A nanobody against a Nitrincola exonuclease domain

An aspartate near the start of the target chain marks this site, lying where an arginine and a lysine of the starting nanobody converge. The target is an exonuclease domain-containing protein from Nitrincola, or possibly one domain of it. All structures and effects on binding described here come from computational prediction, not laboratory measurement.

Target sequence: MLIIDIEASGLHPDHSYPIEVGIYNAAKPDSSFSFLIQPHADWSYWDECAEEIHGISRTDLETDGITIETACDRLNHYIRLHSPEQPSVISDAPDFDFMWLRCLFNAAGQRMQFKVAGIDSVLEASRQATLFGELERQEMPHRALADARIIGEILQGYLIQR

Starting nanobody: QVQLVESGGGLVQPGGSLRLSCAASGFTFSSYFMTWVRQAPGKGPEWIATITTRGITYYADSTKGRFTISRDNAKNTLYLQMTSLKPEDTALYYCARSSRPHSPKGAFVYRGPGTQVTVSS

Numbering runs sequentially along each chain, without an antibody scheme. From CDR3, the binder's third antigen-binding loop, Arg100 and Lys105 reach that aspartate, Asp5. Binder residues in CDR1, CDR2 and the framework meet the target loop from Leu11 to His15, while the end of CDR3 rests against the target's helical Phe132. Each candidate is compared with the baseline, the best design so far.

Candidate 1. Y58M, R100N and K105N together have a negative predicted effect. They remove the binder tyrosine that hydrogen-bonds to target Asp47 and the charges paired with target Asp5, Asp92 and Asp147. Neutral asparagines plausibly suit this acidic patch poorly, but the candidate cannot be placed reliably and no edit can be singled out.

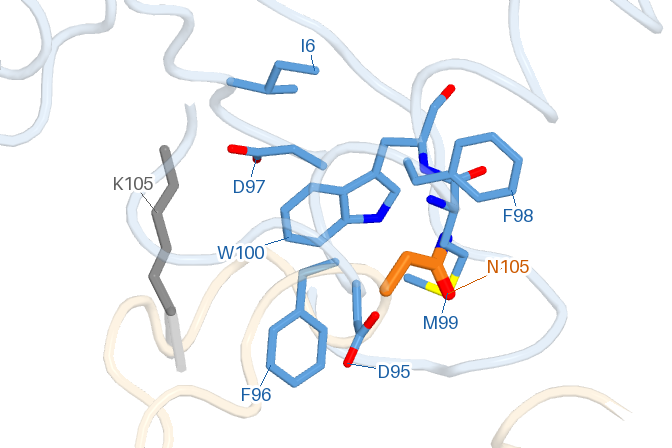
K105N is overlaid on the earlier pose near target Ile6, Asp97 and Trp100, with the old side chain gray, the new one orange and target residues blue. These views use one predicted model apiece and draw its polar contacts as dashes; the description keeps to bonds found in a majority of the models.

Candidate 2. For P101H, A107Y and Y110I, the predicted effect is negative. In the baseline, binder Pro101 lies against target Glu136 and binder Tyr110 against target Phe132, while the alanine has no lasting partner. The new binding geometry is too uncertain for contacts to explain the result.

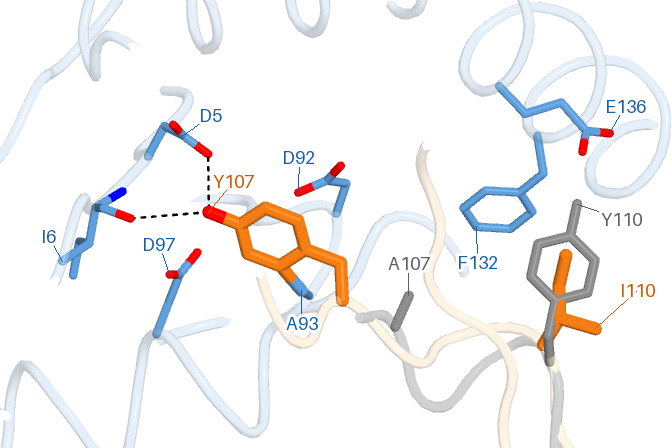
A107Y and Y110I are shown with target residues including Asp92, Asp97 and Phe132.

Candidate 3. A107G alone has a positive predicted effect and enters the baseline. The glycine only grazes target Phe96, but binder Phe108 now meets that ring, and binder Arg100 gains contact with target Met140. Removing a methyl group may give CDR3 the room or flexibility to seat its other side chains better.

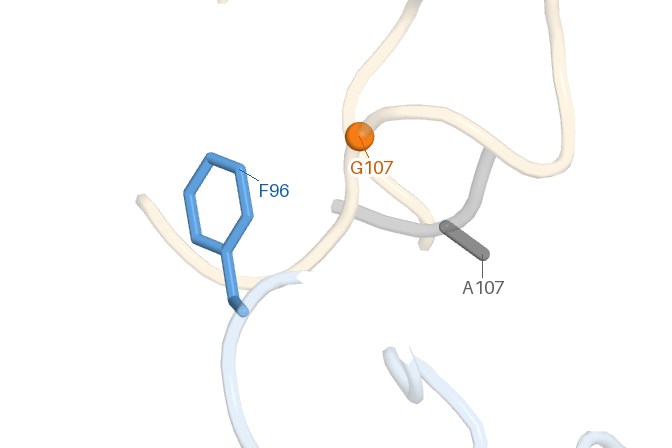
A107G is shown beside target Phe96, with the old binder overlaid on the new pose.

Candidate 4. The predicted effect of Y58P is negative. Proline at this CDR2 position still touches target Leu11 and reaches Cys49, but gives up the tyrosine's packing and hydrogen bond with Asp47. Binder Tyr59 also loses its backbone hydrogen bond to target His12. These losses seem to outweigh gains elsewhere, such as binder Phe33 meeting target Ile53.

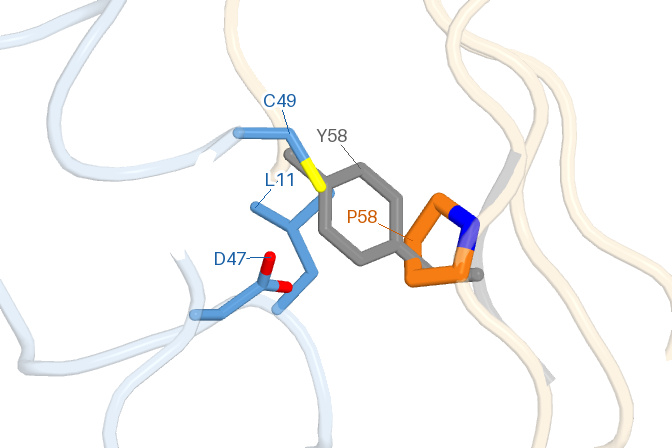
Y58P is shown with target Leu11, Asp47 and Cys49, with the old binder overlaid on the new pose.

Candidate 5. Y110Q gives a negative predicted effect. The tyrosine at the end of CDR3 leans on target Phe132, whereas glutamine finds no stable partner. A flexible, polar amide is probably a poor cover for this nonpolar ring.

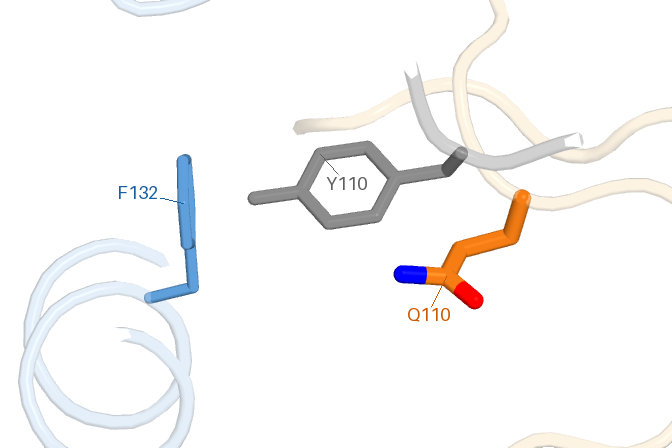
Y110Q is shown beside target Phe132.

Candidate 6. With P101Y, the predicted effect is negative. Although larger, tyrosine makes less contact with target Glu136 than proline does. Binder Arg100 and Lys105 also part from target Met140 and Trp100, respectively, suggesting that proline helps shape the surrounding loop.

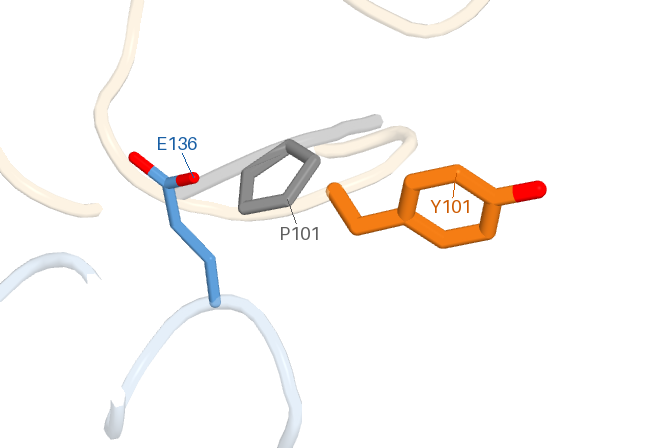
P101Y is shown beside target Glu136.

Candidate 7. Pairing R97S with G106E yields a negative predicted effect. Serine forfeits the arginine's salt bridge to target Glu136. The glycine skims target Ala93 and Phe96, while its replacement brushes Asp92, where like charges may repel. The binder shifts, and its Lys105 loses the baseline's salt bridge to target Asp97. Either edit could be responsible.

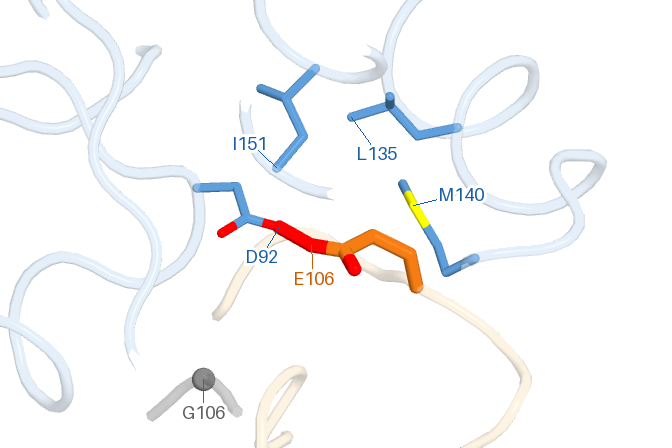
G106E is shown with target Asp92, Leu135, Met140 and Ile151, with the old binder overlaid on the new pose.

Candidate 8. Y32F and S99R produce a strongly negative predicted effect. They remove the hydroxyls through which binder Tyr32 and Ser99 hydrogen-bond to target Glu136 and Asp92, respectively. Arginine may be too bulky for the serine's place despite its complementary charge, but no dependable structure emerges to confirm this.

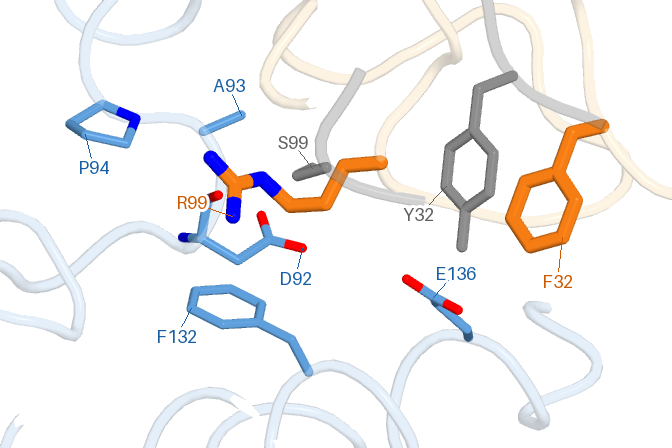
S99R and Y32F are shown with target residues including Asp92, Phe132 and Glu136.

Candidate 9. The predicted effect of F108Y is about neutral, and the baseline stands. The CDR3 phenylalanine contacts target Asp95 and Phe96, whereas tyrosine only skims Asp95. Binder Trp47 also leaves target Leu11, Phe96 and Met99. These contacts may contribute little, since their loss makes no clear difference.

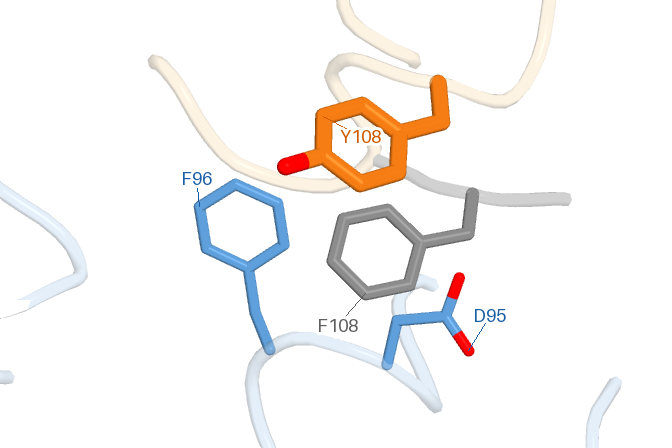
F108Y is shown with target Asp95 and Phe96.

Candidate 10. F33V has a negative predicted effect. The CDR1 ring rests on target Leu11, which valine seems too short to reach. Farther away, binder Lys105 loses its hydrogen bond to the backbone of target Ile6 and its packing against Ala93 and Trp100.

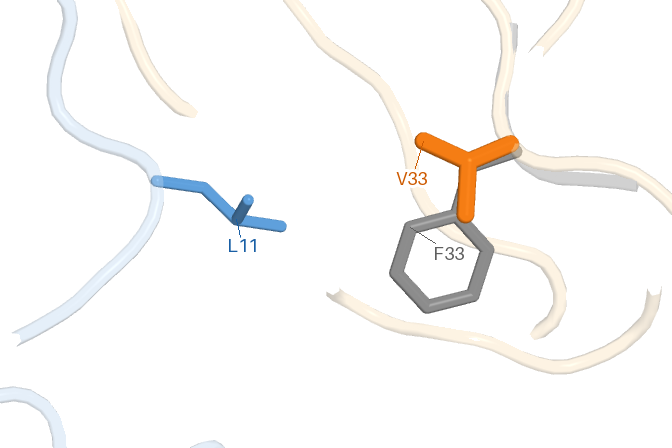
F33V is shown beside target Leu11.

Candidate 11. For T35F with R54I, the predicted effect is positive, and both join A107G in the baseline. Binder Phe35 reaches target Phe96, where threonine has no regular contact, while Ile54 in CDR2 drops the arginine's faint touch on target Cys49. Binder Tyr58 gains target His12, and binder Trp47 leaves target Leu11, Phe96 and Met99. The new aromatic pairing is a plausible cause, though neither edit is tested alone.

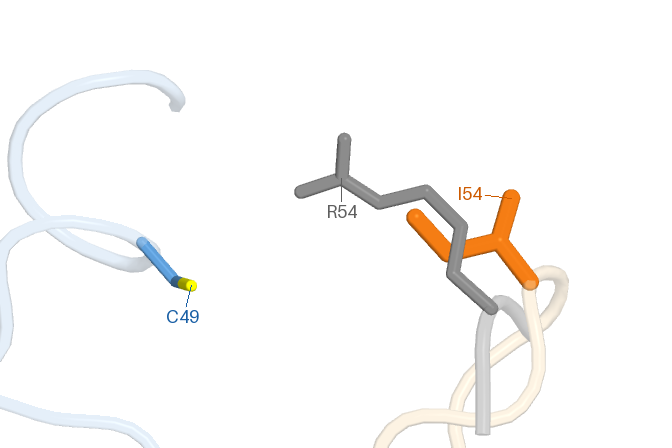
R54I is shown near target Cys49.

Candidate 12. Y32F, S99T and Y110I have a positive predicted effect and are all carried forward. Binder Phe32 stays against target Glu136, and binder Ile110 preserves nonpolar contact with target Phe132. Threonine keeps the serine's hydrogen bond to target Asp92 while also reaching Phe132, and binder Arg97 regains its salt bridge to target Glu136. Credit cannot be divided, but the result suggests that Y110I and Y32F are not the main liabilities in candidates 2 and 8.

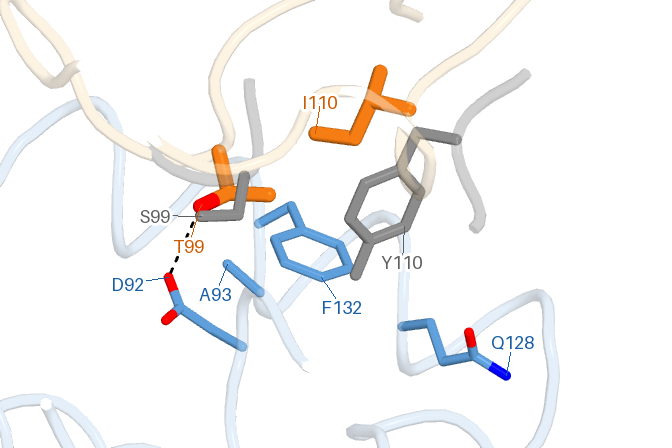
S99T and Y110I are shown with target Asp92, Ala93, Gln128 and Phe132.

Candidate 13. Combining T99S and V109A gives a negative predicted effect. Serine retains the hydrogen bond to target Asp92 but no longer reaches Phe132, which alanine still touches with a smaller side chain. Thinner nonpolar cover over that ring, from either edit or both, is a likely explanation.

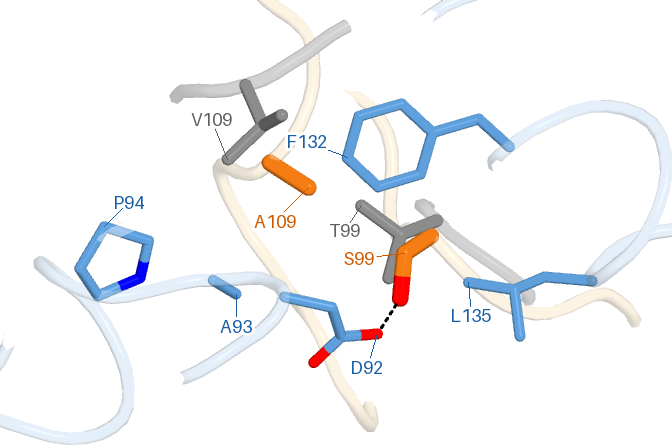
T99S and V109A are shown with target residues including Asp92, Phe132 and Leu135.

Candidate 14. The predicted effect of F32N, R100A and V109Y is strongly negative. Asparagine loses the ring's contact with target Glu136, and alanine loses the salt bridges to target Asp5, Asp92 and Asp147. The binder moves, its new tyrosine meeting target Ala93, Asp95 and Phe96 instead of Phe132, and its hydrogen bonds to target Asp47 and Asp92 break. Lost charge pairing probably contributes, although the edits are not separated.

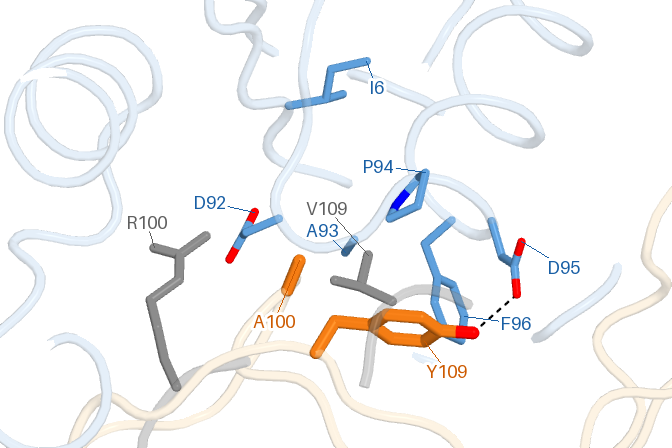
V109Y and R100A are shown with target residues including Asp92, Asp95 and Phe96, with the old binder overlaid on the new pose.

Candidate 15. With Y59V, R97K and P101E, the predicted effect is strongly negative. Valine keeps the backbone hydrogen bond to target His12, and lysine keeps the salt bridge to target Glu136. Glutamate replaces the proline's packing with glancing contacts to target Glu136 and His142. Charge repulsion or a looser loop may contribute, but the contacts do not fully explain so large a change.

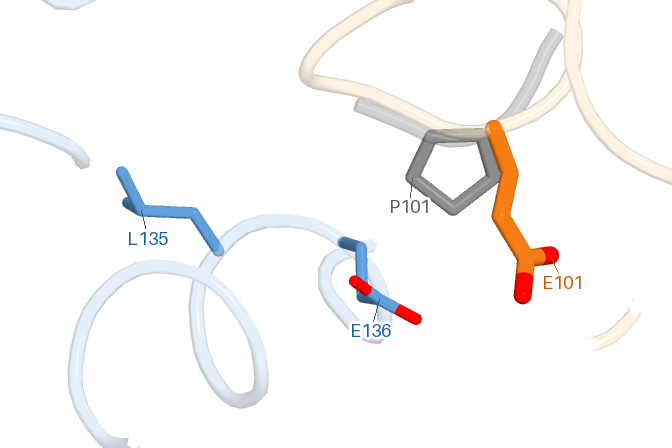
P101E is shown with target Leu135 and Glu136.

The best design overall is candidate 12, carrying Y32F, T35F, R54I, S99T, A107G and Y110I. Their combined predicted effect relative to the start is strongly positive, and the interface is modelled with confidence.

Final nanobody: QVQLVESGGGLVQPGGSLRLSCAASGFTFSSFFMFWVRQAPGKGPEWIATITTIGITYYADSTKGRFTISRDNAKNTLYLQMTSLKPEDTALYYCARSTRPHSPKGGFVIRGPGTQVTVSS

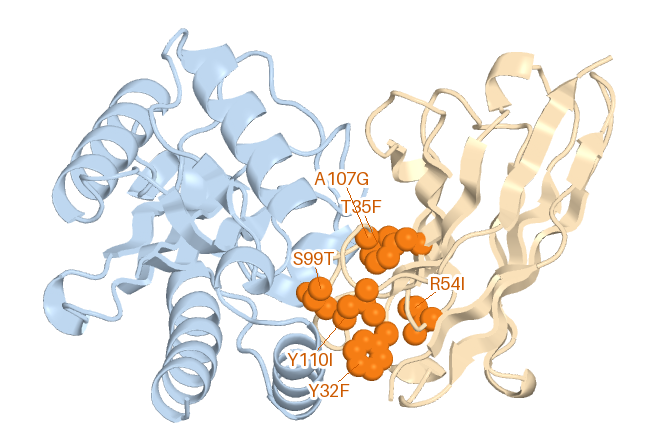
The final complex shows the target in pale blue and the binder in pale orange, with side chains that differ from the start as orange spheres.

The predictions favor a binder that meets the target's acidic residues with positive charge: Arg100 for target Asp5, Asp92 and Asp147, Lys105 for target Asp5 and Asp97, and Arg97 for target Glu136. Support for these comes from contacts and combined edits. Around them, the favored binder has aromatic side chains at 33 and 35 for target Leu11 and Phe96, and a hydrogen-bonding tyrosine at 58 for target Asp47. Its Thr99 offers a hydroxyl to target Asp92 and joins its nonpolar Val109 and Ile110 in covering target Phe132, while proline at 101 and glycine at 107 appear to suit the shape of CDR3.

The predictions argue against shrinking binder position 33, putting proline at 58 or glutamine at 110, and replacing Pro101. Less directly, they disfavor removing positive charges from CDR3, adding acidic side chains to that loop, or placing a bulky residue at 99.